Researcher: The surface the binder covers is a stretch of exposed strands and neighbouring loops on an archaeal 6-pyruvoyl tetrahydropterin synthase.

The target sequence is: MRLEINGWTSKITFSGTHIIPMHKKCGRLHGHDYAINTVIEGEIGKDGIIMDFISVKEFLRGIASELDHRVLIPKKDPRVTVVKDYVFYRLGDKEFKLPLCDCILLDIEVASAETLAEFVLRRLLQKVKFPKNVRRIEIGVDEGRGQGAWTGTDL

The starting minibinder, our first template, is: GKDDDDDEDNKVEAKLVKEGSKAKLHLLVKVKDEDIEVESYFDAEGKEPYPLFVIFDAENGNEVELFVNVKYDKKTGEWIVKPKMVVKNKNQ

Co-folded model of the target and the binder:
């Protein structure tokens, strides 16, 4: 049995700015509207449901709020340096100096949809308890409509 | 000594903390009466990183040029941090 939470219709969305340093010529600062999607797989419990969505939705909205209107900074990228109230991000001959208050420092190595999905899943598993009839959790992060990355784990 | 231009007011202290395959480089940069934290990461299981080079303004009106080499010492199996700093008064 499969439960789905669509981030677009459930308003689990954020506006974020990032750089993907794939090549030194292609790394431009740009932004997306993002959505966080969830799939919960398991068996119907005694109450006729897999689980109540409320705690998962509330948690994911909290994450989306933290990321919203921020430059998504992968703090573990060696090209990122935090100096007091500033983030420096050096990409070849370019240097970005960003106020720290405009950024969110994420425990990731690149700010891609794939690593954001893994980040969200990791946070969800740390904070939300799933009943034992839940067997699998999947998180998707869409970069605009029509494209996204998914990750998941068996419980 | 006496009549020294005492640059003890300008110094860099470095700390490394290994975090899995990465290492966090934490620098405490003292520029006159101001303390400035600098933080960066490098791949501790890969090749030696390029030197860190950052130019930034302190709140006291000085410009700081910070250059940090990070070297692997094969004899000790440890990473060695070699910071250099130039402080310039922007009012001159």
């Amino acid at each position: 049995m499969r439960l789905e939470i669509n981030g677009w219709t459930s308003k689990i969305t954020f506006s974020g700015t990032h750089i993907i340093p794939m090549h030194k010529k292609c790394g431009r600062l740009h932004g997306h509207d993002y959505a966080i999607n969830t799939v919960i797989e398991g068996e119907i419990g005694k109450d006729g449901i897999i689980m109540d969505f409320i705690s998962v939705k509330e948690f994911l909205r909290g994450i989306a709020s933290e990321l919203d209107h921020r430059v998504l900074i992968p703090k573990k990228d060696p090209r990122v340096t935090v100096v007091k109230d500033y983030v420096f991000y050096r990409l070849g001959d370019k240097e970005f100096k960003l106020p720290l208050c405009d950024c969110i420092l994420l425990d990731i190595e690149v700010a891609s949809a794939e690593t954001l999905a893994e980040f969200v899943l990791r946070r969800l598993l740390q904070k939300v308890k799933f009943p034992k009839n839940v067997r699998r959790i999947e998180i998707g992060v869409d970069e605009g409509r029509g494209q996204g990355a998914w990750t998941g784990t068996d419980l | 000594g006496k009549d020294d231009d005492d640059d003890e007011d300008n110094k860099v202290e470095a700390k490394l903390v290994k975090e899995g395959s990465k290492a966090k480089l934490h620098l405490l940069v003292k520029v006159k009466d101001e303390d400035i934290e600098v933080e960066s990461y490098f791949d501790a299981e890969g090749k030696e990183p390029y030197p860190l080079f950052v130019i930034f303004d302190a709140e006291n009106g000085n410009e700081v040029e910070l250059f940090v080499n990070v070297k692997y010492d094969k004899k000790t199996g440890e990473w060695i941090v070699k910071p250099k700093m130039v402080v310039k008064n922007k009012n001159q």

How does it sit there?

Modeller: Its third strand pairs with the target's backbone at V82 and K84, and its fourth lies against T81, V83, F88 and R90. Every structure and outcome here is computed, and none is measured.

Researcher: Trial 1 is Y41R. The binder's Y41 rests against the target's K75 and K76. What happens?

Modeller: Predicted affinity decreases, and the binder has no reliable placement. A tyrosine ring can lie along the hydrocarbon part of a lysine, and flexible arginine probably makes a poor substitute.

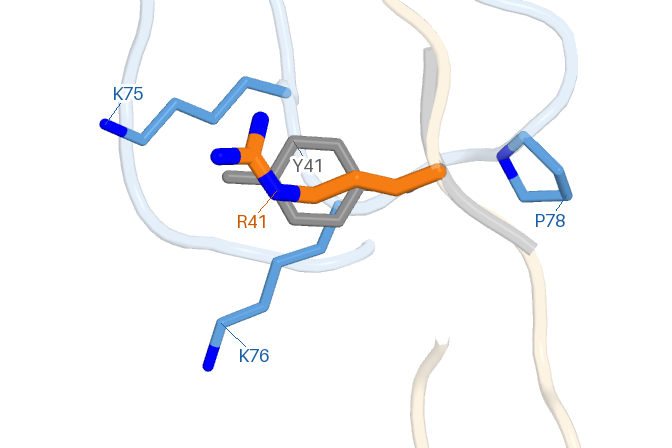
Y41R beside target K75, K76 and P78, with the old side chain gray, the new one orange and target residues blue. Here and below, any dashes link polar atoms that lie close in one sampled model; only those that persist from model to model count as bonds in the text.

Researcher: Trial 2 is F56T, in the binder's fourth strand, where phenylalanine contacts target V83.

Modeller: Predicted affinity decreases, leaving the pose uncertain. Threonine is smaller and more polar, so it likely covers that hydrophobic spot less well.

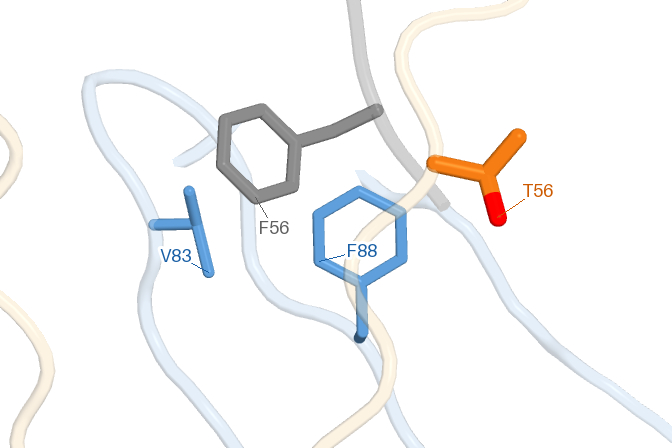
F56T with target V83 and F88.

Researcher: Trial 3 combines P51F and V54R in the same strand. P51 grazes target R90, and V54 sits against target F88.

Modeller: The pair decreases predicted affinity, and no dependable pose emerges. A charge on a hydrophobic patch could be costly, but the proline replacement may matter too.

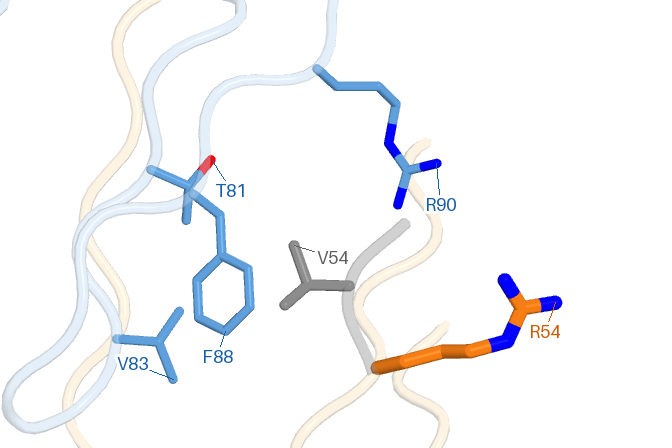
V54R with target T81, V83, F88 and R90.

Researcher: Trial 4 is E39F. In the binder's third strand, E39 hydrogen-bonds to target V82, backbone to backbone.

Modeller: There is a decrease in predicted affinity, with the docking unresolved. Phenylalanine could make the same backbone bond, so that contact doesn't explain the result.

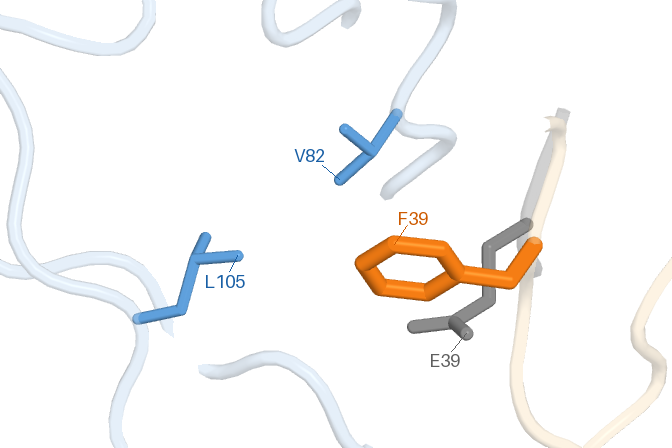
E39F with target V82 and L105.

Researcher: Trial 5 pairs E37K with F56W. E37 bonds through its backbone to target K84, and F56 touches V83.

Modeller: Predicted affinity decreases, and the complex is poorly defined. Tryptophan may be too bulky, or the charge reversal may be unwelcome near K84. This trial can't separate them.

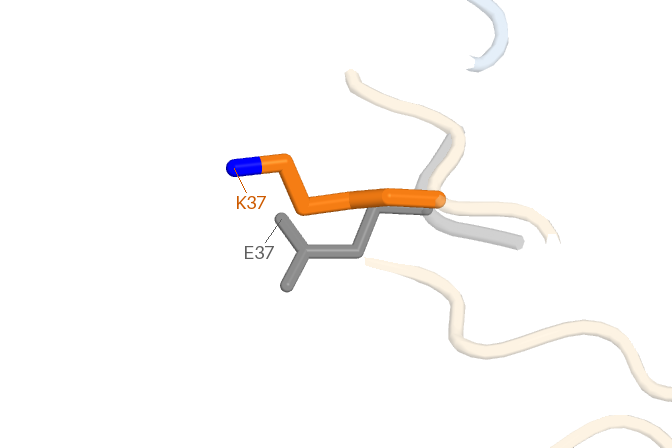
E37K, with no target residue near enough to be drawn.

Researcher: Trial 6 is F56M, at that same contact with target V83.

Modeller: This decreases predicted affinity, again without a trustworthy pose. Methionine is hydrophobic, so the position seems to need more than that, perhaps phenylalanine's flat, rigid shape.

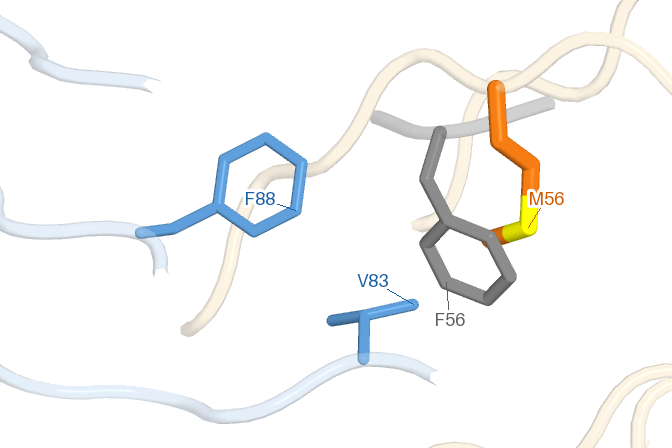
F56M with target V83 and F88.

Researcher: Trial 7 has E34F and Y41H. E34 forms a salt bridge with target K84, while Y41 lies along K75 and K76.

Modeller: Together they decrease predicted affinity, and the binder's position is unclear. One removes a charge pair and the other shrinks the ring, so either could be responsible.

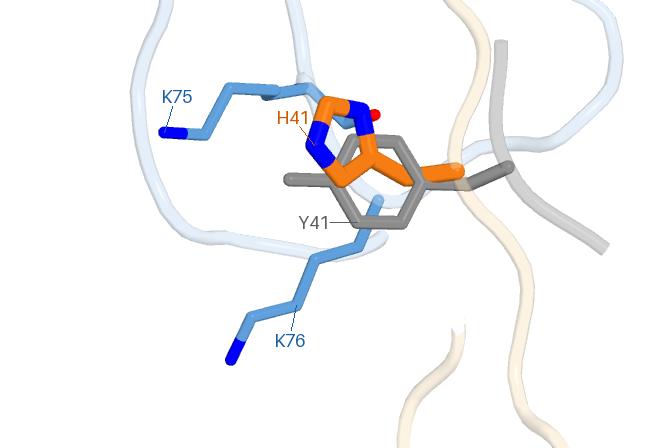
Y41H with target K75 and K76.

Researcher: Trial 8 is K22R with F56N. K22, in the binder's second strand, touches target E109, and F56 meets V83.

Modeller: Predicted affinity decreases, with no settled binding mode. Arginine keeps the charge, so I suspect the polar asparagine, given the earlier results at 56, but neither is isolated.

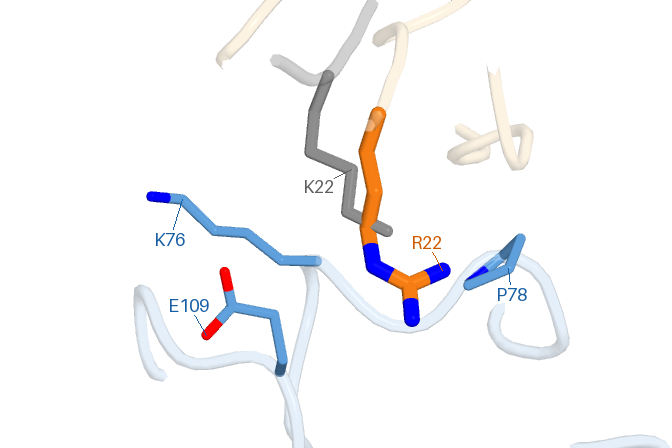
K22R with target K76, P78 and E109.

Researcher: Trial 9 brings K15S, K22Y and Y50H. K22 touches target E109. K15 in the first strand and Y50 in the fourth have no lasting target contact.

Modeller: Predicted affinity increases, and this becomes the template. Y22 lies against target K76 and E109 and hydrogen-bonds to E109, H50 reaches P78, and S15 makes no steady contact. The binder's S40 loses its bond to the V80 backbone. The new contacts plausibly outweigh that loss, though the credit belongs to the set.

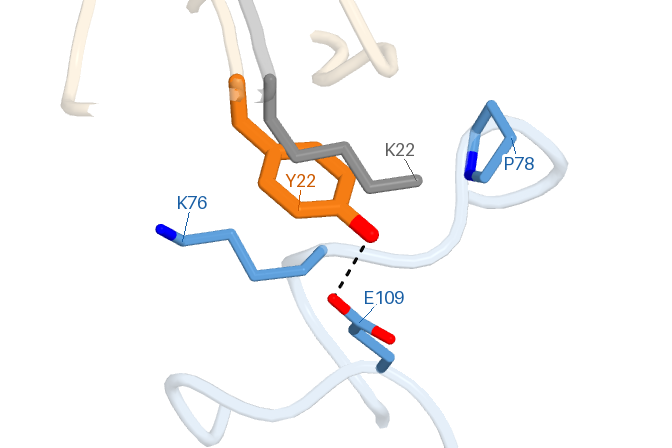
K22Y with target K76, P78 and E109.

Researcher: Trial 10 is E39F, Y41K and F56Y. E39 pairs with target V82, Y41 contacts K75 and K76, and F56 now touches both V83 and F88.

Modeller: The decrease in predicted affinity is large, and the pose can't be trusted. Each position has already proved sensitive by itself, so all may contribute.

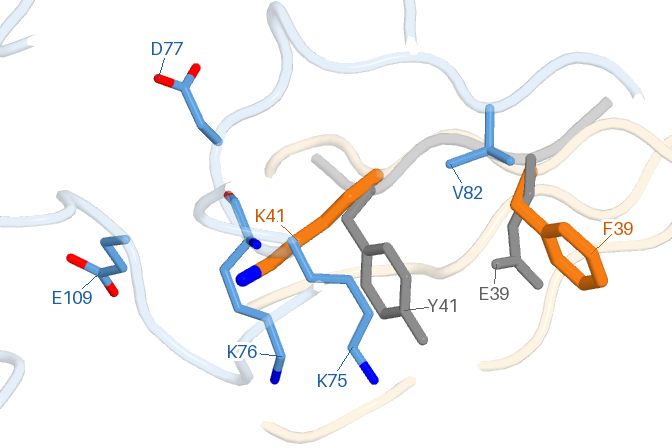
Y41K and E39F overlaid on the template's pose, with target K75, K76, D77, V82 and E109.

Researcher: Trial 11 is Y41E, replacing the ring beside target K75 and K76 with an acid.

Modeller: Predicted affinity decreases, and no clear placement appears. With both arginine and glutamate faring worse, these lysines seem to favor a broad ring over a charge of either sign.

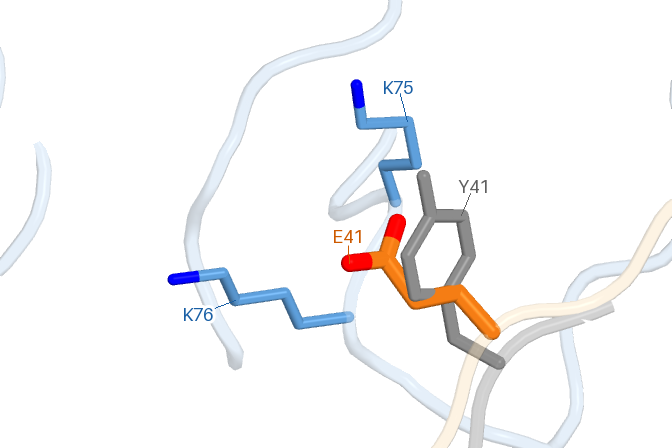
Y41E with target K75 and K76.

Researcher: Trial 12 is S40N. In the template's third strand, S40 only brushes target P78, V80 and T81.

Modeller: Predicted affinity increases greatly, and N40 is carried forward. It hydrogen-bonds to the backbone of P78 and V80, and also to T81. The longer amide can both donate and accept, and apparently reaches partners that serine misses. The gain comes even though binder E59 now sits near the like-charged target D85.

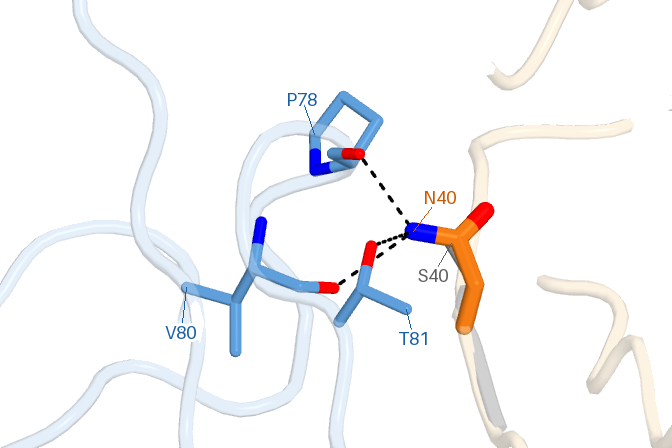
S40N with target P78, V80 and T81.

Researcher: Trial 13 is I55P. In the fourth strand, I55 makes only glancing contact with target F88.

Modeller: Predicted affinity decreases sharply, and the docking becomes uncertain. Proline lacks a backbone NH and fits poorly within strands, so it probably distorts the one presenting V54 and F56.

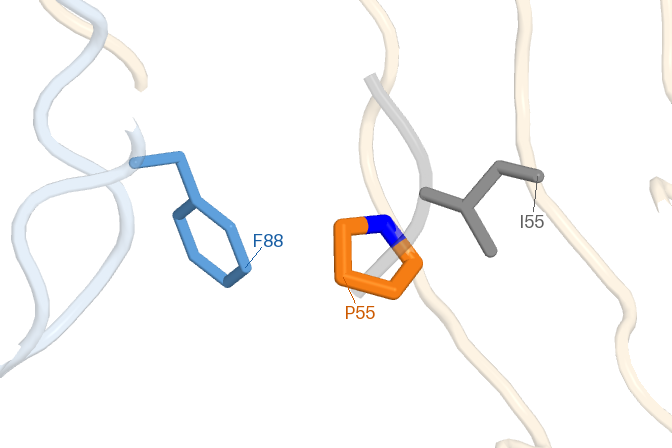
I55P with target F88.

Researcher: Trial 14 combines Y22H, N40Q and I55V. Y22 contacts target K76 and bonds to E109, N40 bonds to P78, V80 and T81, and I55 skims F88.

Modeller: Predicted affinity is essentially unchanged, so the template stays. H22 keeps the tyrosine's contacts, and V55 still skims F88. Q40 rests against P78 and bonds to its backbone and to T81, but no longer to V80. Each keeps similar chemistry, which may explain the tolerance, although opposing effects could cancel.

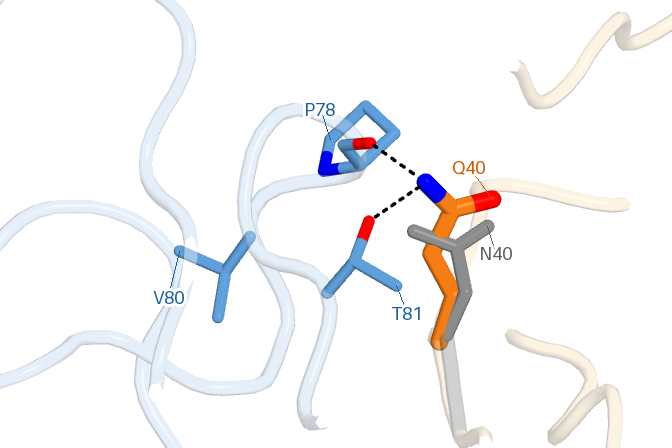
N40Q with target P78, V80 and T81.

Researcher: Trial 15 is L52M, in the fourth strand, where leucine lies against target T81.

Modeller: Predicted affinity holds about level, and the template keeps leucine. M52 also contacts T81, and binder V54 picks up V83. Either hydrophobic side chain seems adequate here.

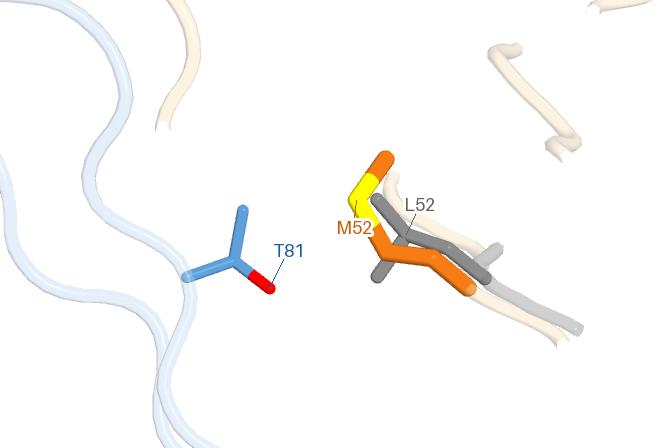
L52M with target T81.

Researcher: Trial 16 is E37D, V38E and Y41S, all in the third strand. E37 pairs with target K84, V38 touches V83, and Y41 lies along K75 and K76.

Modeller: A large decrease in predicted affinity follows, with no convincing pose. Aspartate is a poor strand former, glutamate puts charge beside V83, and serine removes the ring. Any of these could contribute.

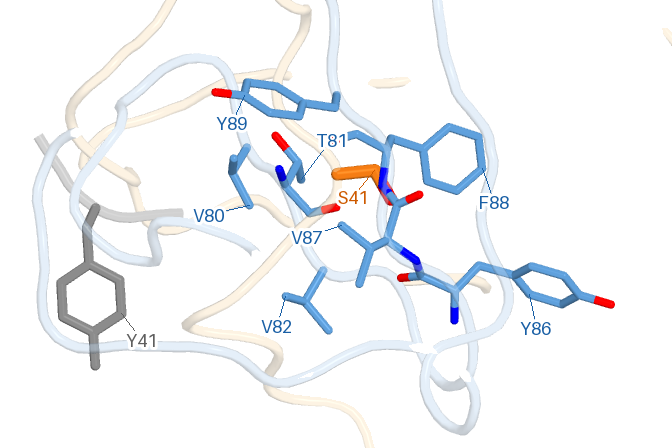
Y41S overlaid on the template's pose, with target V80, T81, V82, Y86, V87, F88 and Y89.

Researcher: Trial 17 is S21K, in a binder loop, with D35E, in the third strand. Neither original residue keeps in contact with the target.

Modeller: The pair increases predicted affinity and joins the template. K21 just reaches target E109, and E35 has no consistent contact. Charge attraction or a steadier strand might help, but the contacts explain little.

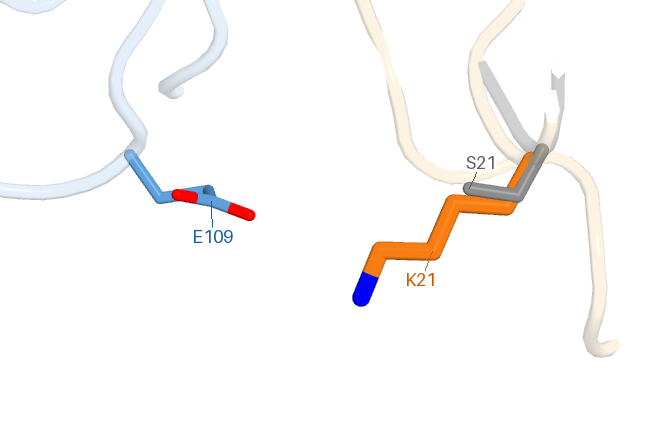
S21K with target E109.

Researcher: Trial 18 is I55P with E59D. I55 grazes target F88, and E59, in a loop, forms a salt bridge with K84.

Modeller: Predicted affinity decreases steeply, and the placement is unreliable. Proline did that alone on an earlier template, so it likely suffices here, leaving the shorter acid's effect unknown.

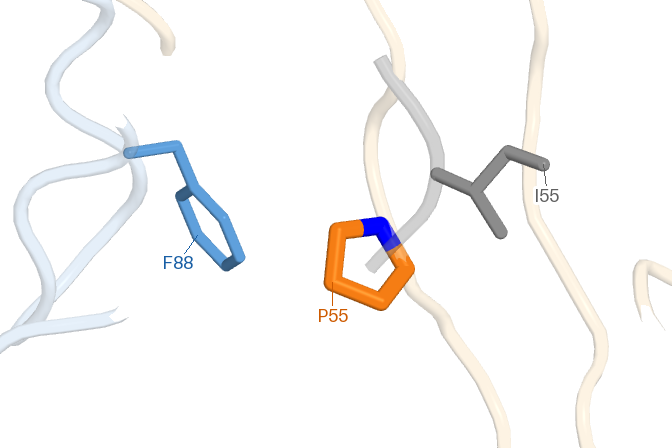
I55P with target F88.

Researcher: Which design is best overall?

Modeller: The one from trial 17, carrying the mutations K15S, S21K, K22Y, D35E, S40N and Y50H. Its predicted affinity is far above the start's, and its interface is modelled with confidence.

Its sequence is: GKDDDDDEDNKVEASLVKEGKYAKLHLLVKVKDEEIEVENYFDAEGKEPHPLFVIFDAENGNEVELFVNVKYDKKTGEWIVKPKMVVKNKNQ

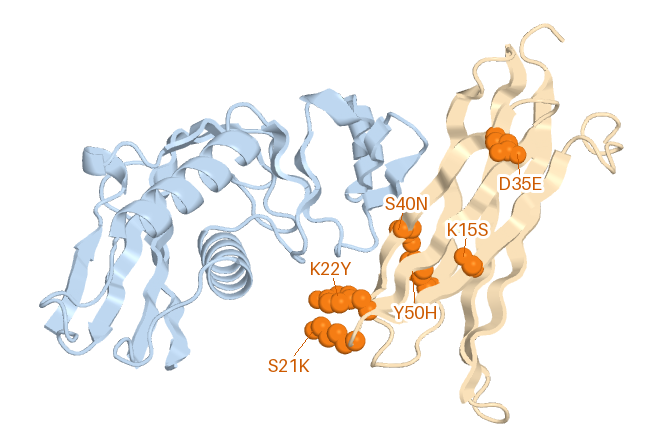
The whole final complex, with the target pale blue, the binder pale orange and side chains that differ from the start as orange spheres.

Researcher: What does this target want from a binder?

Modeller: The predictions favor a strand that pairs with target V82 and K84 through binder positions 39 and 37. They favor an amide at 40, with asparagine bonding to P78, V80 and T81, and tyrosine at 41 along K75 and K76. At 22, a ring that hydrogen-bonds to E109 appears suitable, though it is only tried alongside other mutations.

Binder V38, V54 and F56 give hydrophobic cover to target V83 and F88, and leucine or methionine at 52 covers T81. Binder E34 and E59 offer acids to target K84, although neither is tested alone.

The predictions argue against replacing Y41 or F56, against phenylalanine at 39 and against proline at 55. Charges at 38 and 54 also look risky, on the weaker evidence of combined mutations.